Antibody substitutions at the surface of a Streptomyces hawaiiensis hydrolase

The starting design is an antibody Fv whose heavy chain (HC) and light chain (LC) sit across a loop-rich face of a hydrolase from Streptomyces hawaiiensis. Every structure and binding outcome here is computed, and nothing has been measured.

Starting design: VH: EVQLVESGGGLVQPGGSLRLSCAASGFTLDDYYMHWVRQAPGKGLEWVAVINVVRGFTAYADSVKGRFTISADTSKNTAYLQMNSLRAEDTAVYYCARQKDRKRHWMAYWGQGTLVTVSS VL: DIQMTQSPSSLSASVGDRVTITCRASQDVYFALAWYQQKPGKAPKLLIYSASKLQSGVPSRFSGSGSGTDFTLTISSLQPEDFATYYCQQIHDYPYTFGQGTKVEIK

Target: MTGTRHRPAPPPPPEELLPCPCCGHRTLGELWAYEICPVCYWEEDPSQLRHPTSGSGPNHGLSLIEAQADYRRIGAVTEEMRRHVRPPRDDEPLDPGFRPADPGRDPFEQGPAGDPMPDDLTTLYYWRPTYWRRHLAP

Backbone model:
């Protein structure tokens, strides 16, 4: 242990799994480490959670909003991935309050540039009461 | 047990071609991100290319784009790096590497490498 | 492309020393940072992933810290087997670039 911190310390590793922004199930073990969700096959990307209409990132042109819609319809991010996913386990519950992103309701950032990140990166989940932009207009 | 074994390195003249193989065992490679990473003598590591067959995805470093092609034969559980128009600066040990597991991208498994020498 | 700059390029140290190596990314890579150890003639070995998580089988004297653009690998008490070259790597965006390496040599 030890080392010089350059930002406020990240939260301690969760004892519980973190939510996948696509399916809402708590399947991810590492905060913002670009994990692939085993339930829906979304590749975690903080940029696509911050900008849910953006196709930029590791999901090959698919935006978060599109992936959320596909998951609700077919149980995976794409038809090709259906045979590779699995149902959520009992220890992978839906995150409380999870719902699909709605740019008309949720005050997402405007464009990919420039806003400073919150110190606590667990505040990026738009459906949670702790969402860092909760008080802003859509 | 996950194992990766590279082969196909050797001496080749500038402008020549060579195909490297990465034979995988202990897993089926088709839904894993498989990488090539190279290291010139006395130099650092340089990421070269990646493939995931199931996702239909490939990417390349700018230094090799248009000259190198990553591919895989899932029936042989083997990834390949086809290297064309070789240059002296392509001289390196070439490693193949696999992601930690299907969830996590970190390059946790490495072969022992195969040497490519591009020289007259 | 995201450039990764390690510091120092080399260092000399004695067994028992505390060693600190830094890595700076040219843009925010969040926690998408790994550290590798490489000994001459061998493949790299993953030490630290997700900026601070210890890979299985890696001794606890190794630790990583940082996020965003500034990262640190620390060896709390250098052992003879730790004389090697260390690389950071970002996996935020392709190409998955490495730092230039830091050679840790016996004093």
């Amino acid at each position: 242990m030890t080392g010089t911190r350059h930002r406020p310390a990240p939260p301690p590793p969760p004892e519980e799994l973190l939510p996948c922004p696509c399916c809402g199930h708590r399947t991810l073990g590492e905060l913002w480490a670009y994990e692939i969700c085993p339930v829906c096959y979304w590749e975690e990307d903080p940029s696509q959670l911050r900008h849910p209409t953006s196709g930029s990132g590791p999901n090959h042109g698919l935006s978060l909003i599109e992936a959320q819609a596909d998951y609700r319809r077919i149980g995976a991010v794409t038809e090709e991935m259906r045979r590779h996913v699995r149902p959520p386990r009992d220890d992978e519950p839906l995150d409380p309050g999870f719902r699909p992103a709605d740019p008309g309701r949720d005050p997402f950032e405007q464009g990919p540039a420039g806003d400073p990140m919150p110190d606590d990166l667990t505040t990026l989940y738009y459906w949670r009461p702790t969402y860092w932009r909760r008080h802003l207009a859509p | 047990e996950v194992q990766l074994v590279e082969s196909g390195g050797g001496l080749v003249q500038p402008g020549g071609s060579l195909r490297l193989s990465c034979a995988a065992s202990g897993f089926t490679l088709d839904d894993y991100y498989m990488h090539w990473v190279r290291q010139a003598p006395g130099k650092g590591l340089e990421w070269v290319a990646v493939i995931n067959v199931v996702r239909g995805f490939t990417a390349y470093a700018d230094s090799v784009k248009g000259r190198f092609t990553i591919s895989a034969d899932t029936s042989k559980n083997t990834a390949y790096l086809q290297m064309n128009s070789l240059r002296a600066e392509d001289t390196a040990v070439y490693y193949c590497a696999r992601q930690k597991d299907r969830k996590r991208h970190w390059m946790a498994y490495w072969g022992q490498g195969t040497l490519v020498t591009v020289s007259s | 492309d995201i450039q990764m700059t390690q510091s120092p390029s080399s260092l000399s140290a004695s067994v028992g020393d505390r060693v600190t190596i830094t890595c700076r990314a040219s843009q925010d890579v969040y926690f998408a940072l790994a550290w590798y150890q490489q000994k001459p003639g061998k493949a790299p070995k993953l030490l630290i992933y997700s900026a601070s998580k210890l890979q299985s089988g890696v001794p606890s004297r190794f630790s990583g810290s940082g996020s965003g653009t500034d990262f640190t690998l620390t060896i709390s008490s250098l052992q003879p087997e730790d004389f090697a070259t260390y690389y950071c790597q970002q996996i935020h965006d392709y190409p998955y670039t490495f730092g230039q390496g830091t050679k840790v040599e016996i004093k």

Numbering is sequential along each chain. Antibody residues are marked HC or LC, and unmarked residues belong to the target.

In CDR-H3, HC Lys103 and HC Arg104 form salt bridges with Glu35 and Glu30, respectively. HC Tyr33, HC Arg55 and HC His105 converge on Glu43, while HC Val54 rests against Met81 and His84. The light chain meets Tyr34, and LC Tyr30 reaches Pro46, Arg50 and Met117. This design is the current lead until a variant beats it, and each variant is built on the current lead.

Q: In CDR-H3, HC Gln99 grazes Ile36, while HC His105 lies against Tyr34 and Ile36 and hydrogen-bonds to Glu43 and the Tyr34 backbone. Is HC Q99P/H105R likely to hurt the interaction?

A: No, it is predicted to help, and this variant becomes the current lead. HC Arg105 keeps the Tyr34 and Ile36 contacts, reaches Pro58 and forms a salt bridge with Glu43. HC Pro99 makes no lasting contact. Charge pairing plausibly helps, and proline may stiffen the loop, but their contributions cannot be separated.

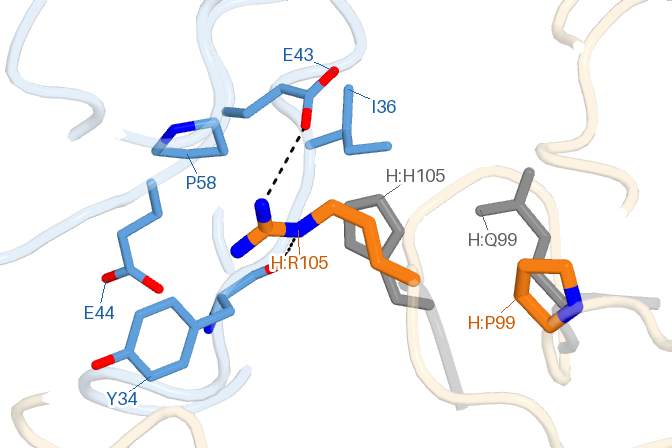
HC Q99P/H105R near Tyr34, Ile36, Glu43 and Pro58, with old side chains gray, new ones orange and target residues blue. Here and below, any dashes link polar atoms that lie close in one sampled model; only those that persist from model to model count as bonds in the text.

Q: HC Trp106 in CDR-H3 now rests on Tyr34 and hydrogen-bonds to the Ala33 backbone. Gain, loss or no change from HC W106F?

A: A predicted loss. Phenylalanine still meets Tyr34 but lacks the ring NH for the hydrogen bond. HC Asp31 also leaves Tyr41, and HC Tyr33 leaves Ile36, suggesting that in this setting the smaller ring disturbs the wider fit.

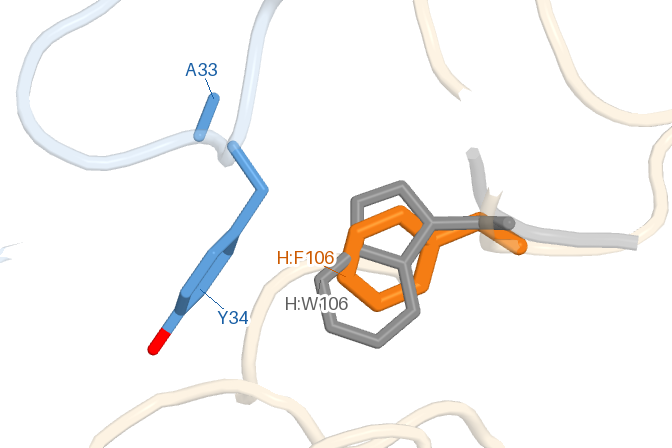
HC W106F beside Ala33 and Tyr34.

Q: HC Arg55 in CDR-H2 touches Ile36 and Tyr41 and pairs with Glu43, while LC Val29 in CDR-L1 brushes Tyr34. Does HC R55Y/LC V29L compromise recognition?

A: Yes, predicted recognition is compromised. HC Tyr55 contacts Tyr41, His60 and Met81, and the LC Leu29 backbone bonds to Tyr34. These contacts may not repay the lost salt bridge to Glu43, though neither substitution is tested alone.

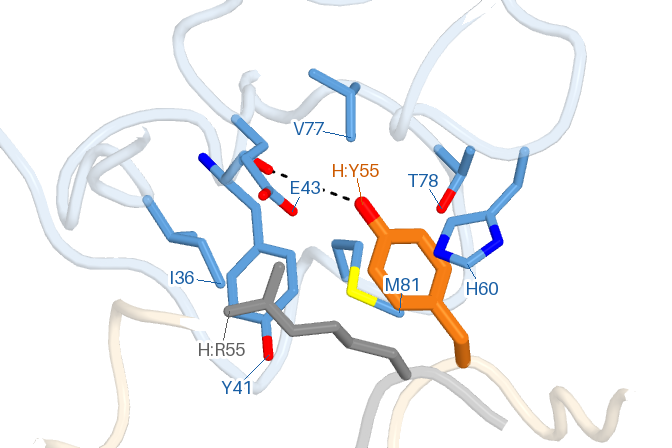
HC R55Y among Tyr41, Glu43, His60 and Met81.

Q: HC Lys103 pairs with Glu35 and hydrogen-bonds to the backbones of Thr27 and Ile36. Does HC K103R give the target a stronger partner than the current lead?

A: Yes, a stronger partner is predicted, and the substitution is carried forward. Arginine keeps those interactions, bonds further to the Ile36 backbone and leans on Pro38. Its broad guanidinium group probably reaches backbone oxygens that lysine's amine cannot serve simultaneously.

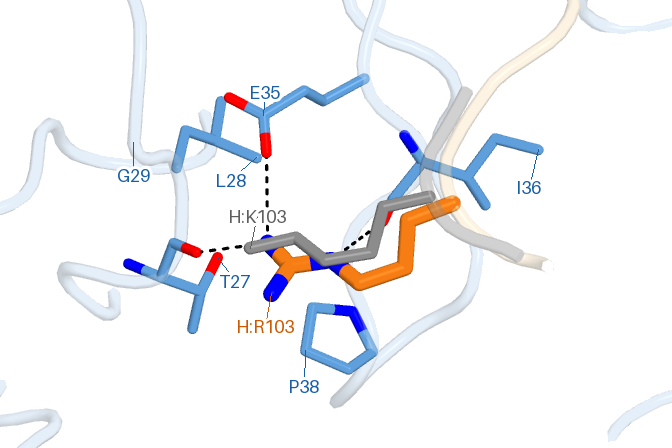
HC K103R with Thr27, Glu35, Ile36 and Pro38.

Q: Neither HC Leu29 in CDR-H1 nor LC Ile91 in CDR-L3 consistently touches the target. Is HC L29I/LC I91V likely to hurt the interaction?

A: Yes, it is predicted to hurt badly. The new residues make no regular contact either, yet HC Tyr33 loses Ile36 and Glu43. Direct contacts do not explain this; altered packing beneath the loops is one possibility.

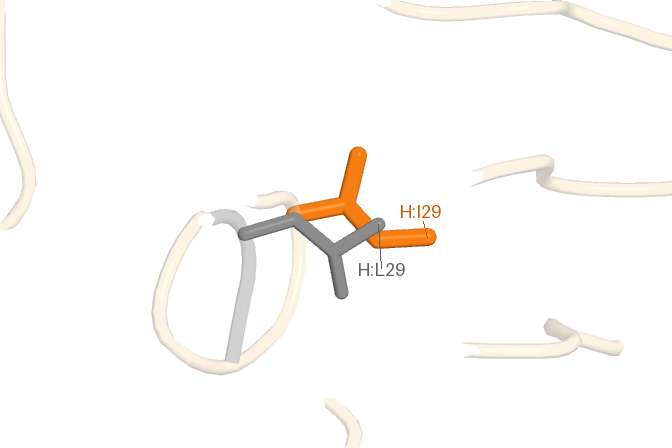
HC L29I, with no target residue near enough to draw.

Q: With HC Arg103 in place, HC Trp106 still meets Tyr34 and the Ala33 backbone. Gain, loss or no change from HC W106F now?

A: A large predicted loss. The Tyr34 contact survives, but the Ala33 hydrogen bond goes and HC Tyr33 parts from Ile36 and Glu43. Again, the cost may lie in how the surrounding loops respond.

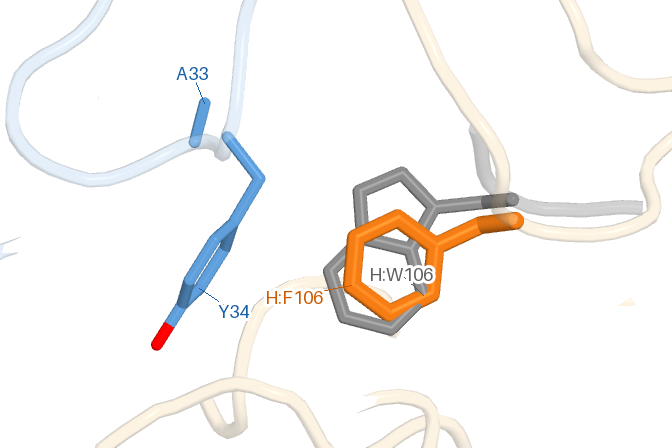
HC W106F next to Ala33 and Tyr34.

Q: HC Tyr33 in CDR-H1 touches Ile36 and hydrogen-bonds to Glu43 and His60, while HC Arg55 engages Tyr41, Glu43 and Met81. Does HC Y33F/R55K compromise recognition?

A: Yes, predicted recognition suffers severely. The antibody cannot be placed reliably, so its new contacts are unknown. Removing the hydroxyl and the guanidinium group together may dismantle the polar network around Glu43.

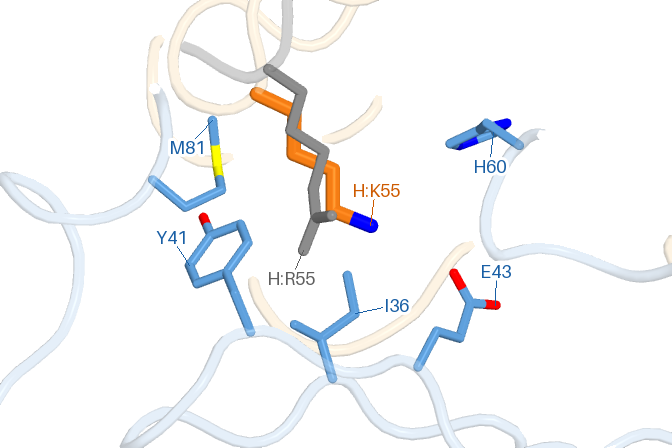
HC R55K near Tyr41, Glu43 and Met81.

Q: HC Val54 in CDR-H2 sits against Met81 and His84, LC Ala32 in CDR-L1 holds Tyr34, and LC Tyr94 in CDR-L3 skims His60. Does HC V54L/LC A32G/LC Y94I make a stronger partner than the current lead?

A: No, a far weaker one is predicted. HC Leu54 keeps only His84, LC Gly32 hardly reaches Tyr34, and LC Ile94 has no stable contact. Other light-chain residues pick up Tyr34, but HC Tyr33 loses contacts. A poorer shape match seems likely, with no single substitution clearly responsible.

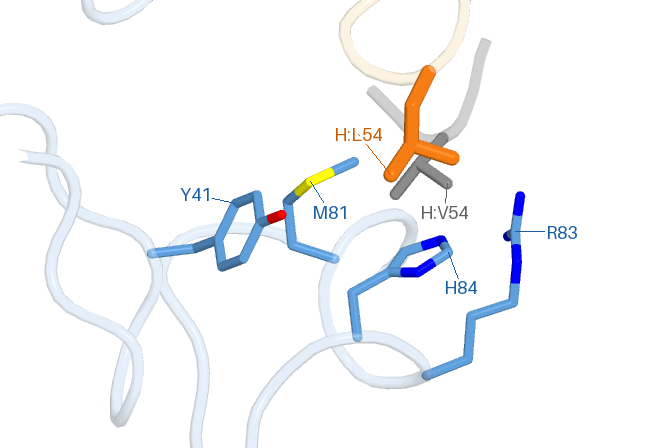
HC V54L with Tyr41, Met81 and His84.

Q: HC Arg102 in CDR-H3 only grazes Ile36. Is HC R102S likely to hurt the interaction?

A: No, the predicted interaction stays about the same, and the current lead is kept. Serine also grazes Ile36, and LC Lys53 slips off Glu30. The arginine's length and charge apparently contribute little here.

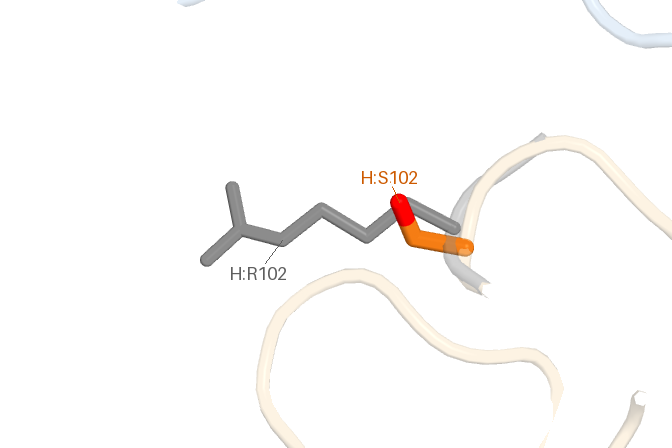
HC R102S, with no target residue within drawing distance.

Q: HC Phe57 in CDR-H2 lies on His60, and HC Trp106 meets Ala33 and Tyr34. Gain, loss or no change from HC F57H/W106V?

A: A large predicted loss, with no dependable bound arrangement. Histidine is more polar than phenylalanine and valine has no ring, so either could weaken packing against the target's aromatic side chains.

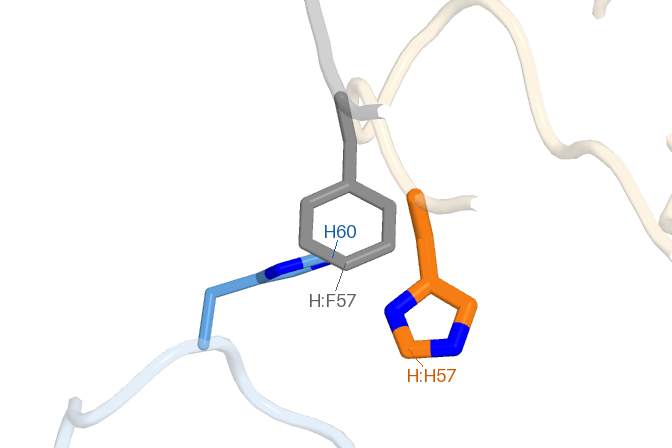
HC F57H beside His60.

Q: HC Phe57 and, faintly, LC Tyr94 touch His60, while HC Trp106 contacts Ala33 and Tyr34. Does HC F57H/HC W106P/LC Y94S compromise recognition?

A: Yes, modelled recognition falls sharply, and no trustworthy complex emerges. Much aromatic surface is removed, and proline may distort CDR-H3. HC F57H is shared with the previous variant, but neither isolates it.

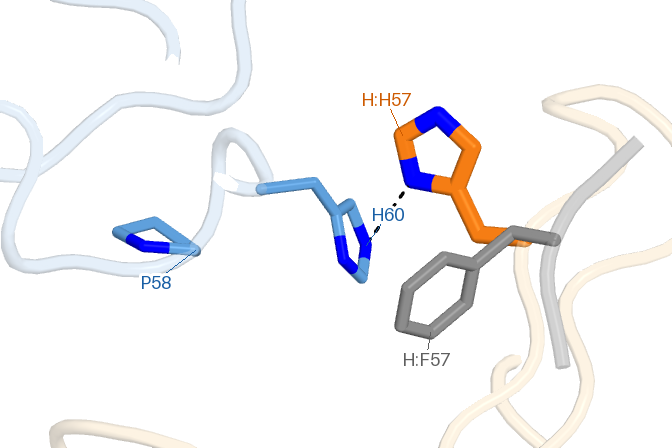
HC F57H near Pro58 and His60.

Q: HC Tyr33 engages Ile36, Glu43 and His60, while LC His92 in CDR-L3 lightly brushes Asp45, Ser47 and Gly57. Does HC Y33F/LC H92F give the target a stronger partner?

A: No, a weaker one is expected, and the antibody shifts position. LC Phe92 settles against Pro58 and His60, while HC Phe33 only skims Ile36 and Tyr41. Losing the hydroxyl may release an anchor, or the new light-chain ring may pull the antibody aside.

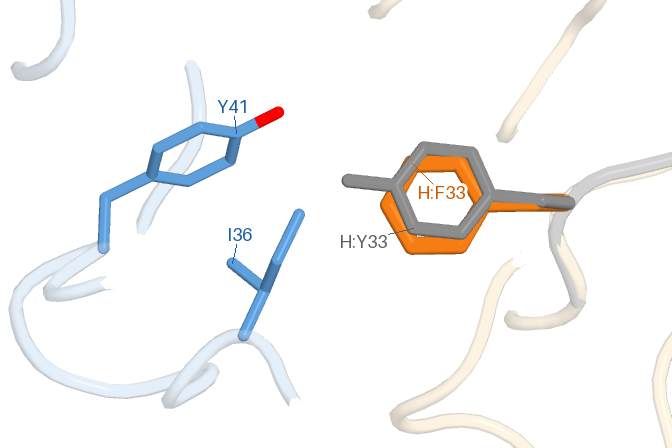
HC Y33F near Ile36 and Tyr41, with the old binder laid onto the new pose.

Q: HC Arg102 grazes Ile36, HC Trp106 meets Ala33 and Tyr34, and LC Val29 brushes Tyr34. Is HC R102S/HC W106F/LC V29I likely to hurt the interaction?

A: No, it is actually predicted to help, and this variant becomes the current lead. HC Ser102 and LC Ile29 remain marginal contacts, and HC Phe106 rests on Tyr34 without bonding to Ala33. HC Arg104 gains a salt bridge with Glu35, HC Arg105 leaves Tyr34, and HC Tyr33 keeps its partners. Alone, HC R102S is neutral and HC W106F is harmful, while LC V29I is untested. The combination may let the loops accommodate phenylalanine, though the contacts do not show how.

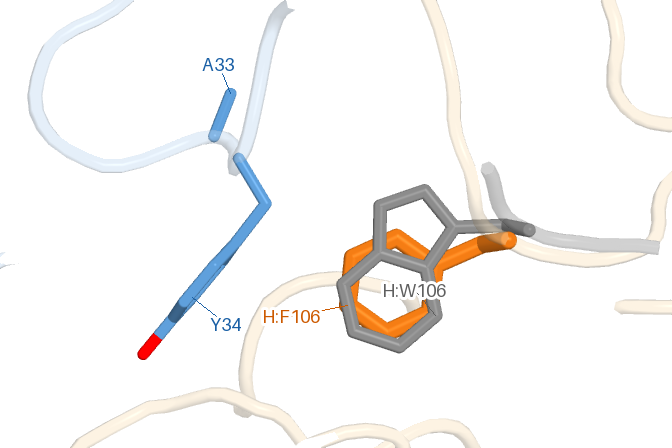
HC W106F with Ala33 and Tyr34.

Q: LC Tyr30 in CDR-L1 nestles among Pro46, Ser47, Arg50 and Met117, and LC His92 just reaches Ser47. Gain, loss or no change from LC Y30W/H92Y?

A: A large predicted loss, with a placement too uncertain to read contacts from. Both side chains grow, so crowding near the helix carrying Pro46 and Ser47 is a possible cause.

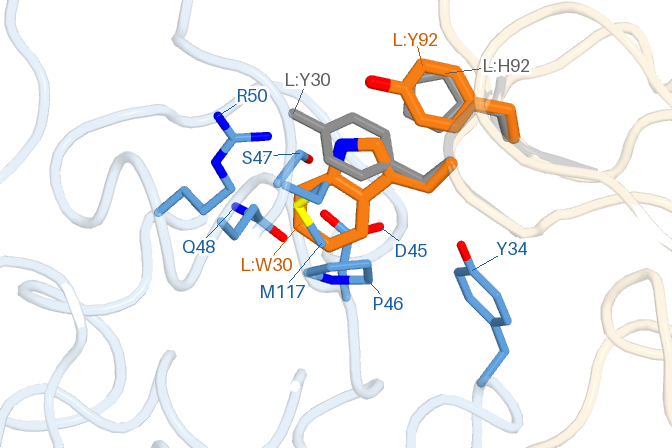
LC Y30W/H92Y near Pro46, Ser47, Arg50 and Met117, with the variant laid onto the earlier design's pose.

Q: HC Tyr33 contacts Ile36, Glu43 and His60, and HC Arg104 pairs with Glu30 and Glu35. Does HC Y33K/R104Y compromise recognition?

A: Yes, predicted recognition is much poorer. HC Lys33 forms a salt bridge with Glu43 but gives up Ile36 and His60. HC Tyr104 hydrogen-bonds to Glu30 and touches Ala33 and Glu35, without a charge to offer. The new salt bridge probably cannot offset the lost ring packing and charge pairing.

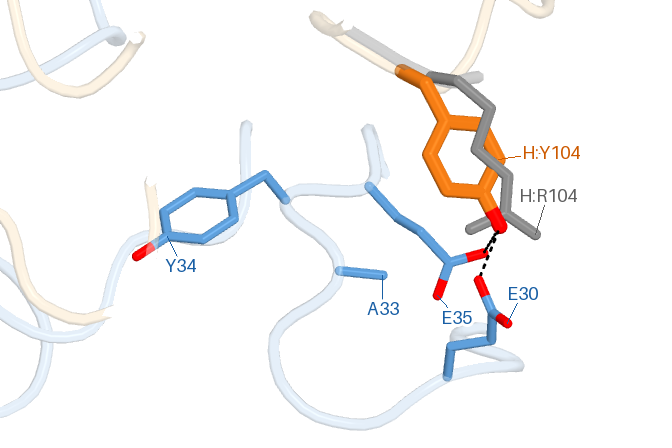
HC R104Y with Glu30, Ala33 and Glu35.

Q: LC Tyr30 occupies the patch around Pro46, LC Ala32 sits against Tyr34, and LC Ser50 in CDR-L2 skims Trp32, Ala33 and Tyr34. Does LC Y30W/A32W/S50L make a stronger partner than the current lead?

A: No, a far weaker one is predicted, and the binding position is unresolved. Every substitution adds bulk, and the space around Tyr34 may be too tight, especially for tryptophan in place of alanine.

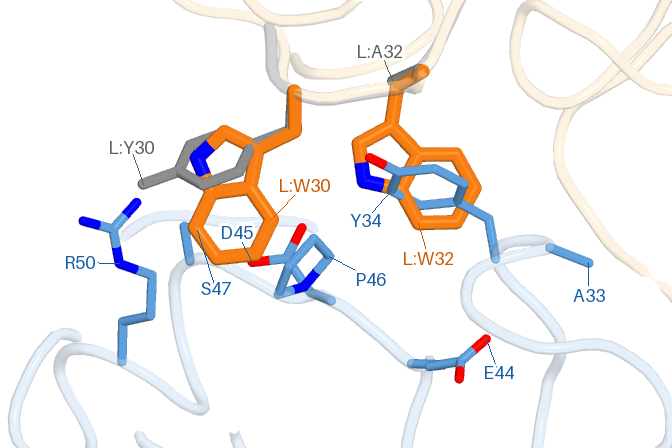
LC Y30W/A32W near Tyr34, Pro46 and Arg50, with the variant overlaid on the earlier design's pose.

Q: HC Tyr33 engages Ile36, Glu43 and His60, HC Phe57 lies on His60, and HC Phe106 lies on Tyr34. Is HC Y33H/F57Q/F106V likely to hurt the interaction?

A: Yes, it is predicted to hurt greatly, leaving no reliable model of the complex. Shrinking or removing a ring in each heavy-chain CDR probably sacrifices too much packing, though the individual costs are unknown.

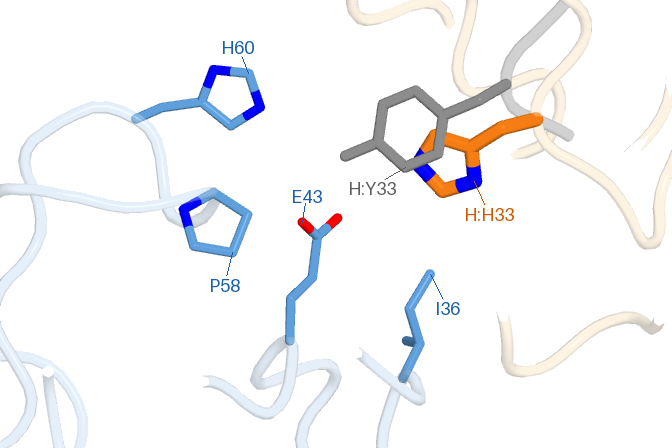
HC Y33H among Ile36, Glu43, Pro58 and His60.

The best design overall carries HC Q99P/R102S/K103R/H105R/W106F and LC V29I. It is predicted to bind far better than the start, with a confidently modelled interface.

Final design: VH: EVQLVESGGGLVQPGGSLRLSCAASGFTLDDYYMHWVRQAPGKGLEWVAVINVVRGFTAYADSVKGRFTISADTSKNTAYLQMNSLRAEDTAVYYCARPKDSRRRFMAYWGQGTLVTVSS VL: DIQMTQSPSSLSASVGDRVTITCRASQDIYFALAWYQQKPGKAPKLLIYSASKLQSGVPSRFSGSGSGTDFTLTISSLQPEDFATYYCQQIHDYPYTFGQGTKVEIK

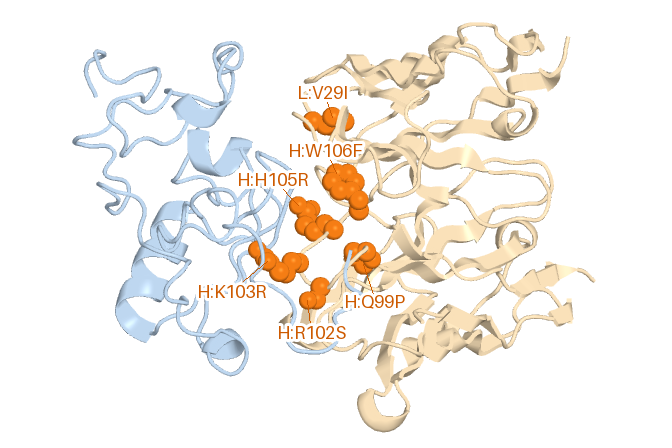
The whole final complex, with the target pale blue, the binder pale orange and side chains that differ from the start as orange spheres.

The predictions favor arginines along CDR-H3: HC Arg103 for the Thr27 and Ile36 backbones, HC Arg104 for Glu30 and Glu35, and HC Arg105 for Glu43. Positive charge seems useful where it has a partner, since HC position 102 does about as well with serine. Around Glu43, they also favor HC Arg55 and HC Tyr33, which offers both a ring and a hydroxyl.

Aromatic packing surrounds this polar center, with HC Phe57 on His60, LC Tyr30 by Pro46, and LC Phe31 and HC Phe106 on Tyr34. Whether phenylalanine or tryptophan suits HC position 106 depends on the accompanying residues. Compact side chains fit at HC Val54 and LC Ala32.

The predictions disfavor variants that strip hydrogen bonds or salt bridges from the target's glutamates, remove the heavy chain's contacting rings, or add bulky rings at LC positions 30 and 32, although this evidence comes from combined substitutions. Even conservative changes away from the contact surface can be costly, so each combination is best judged as a whole.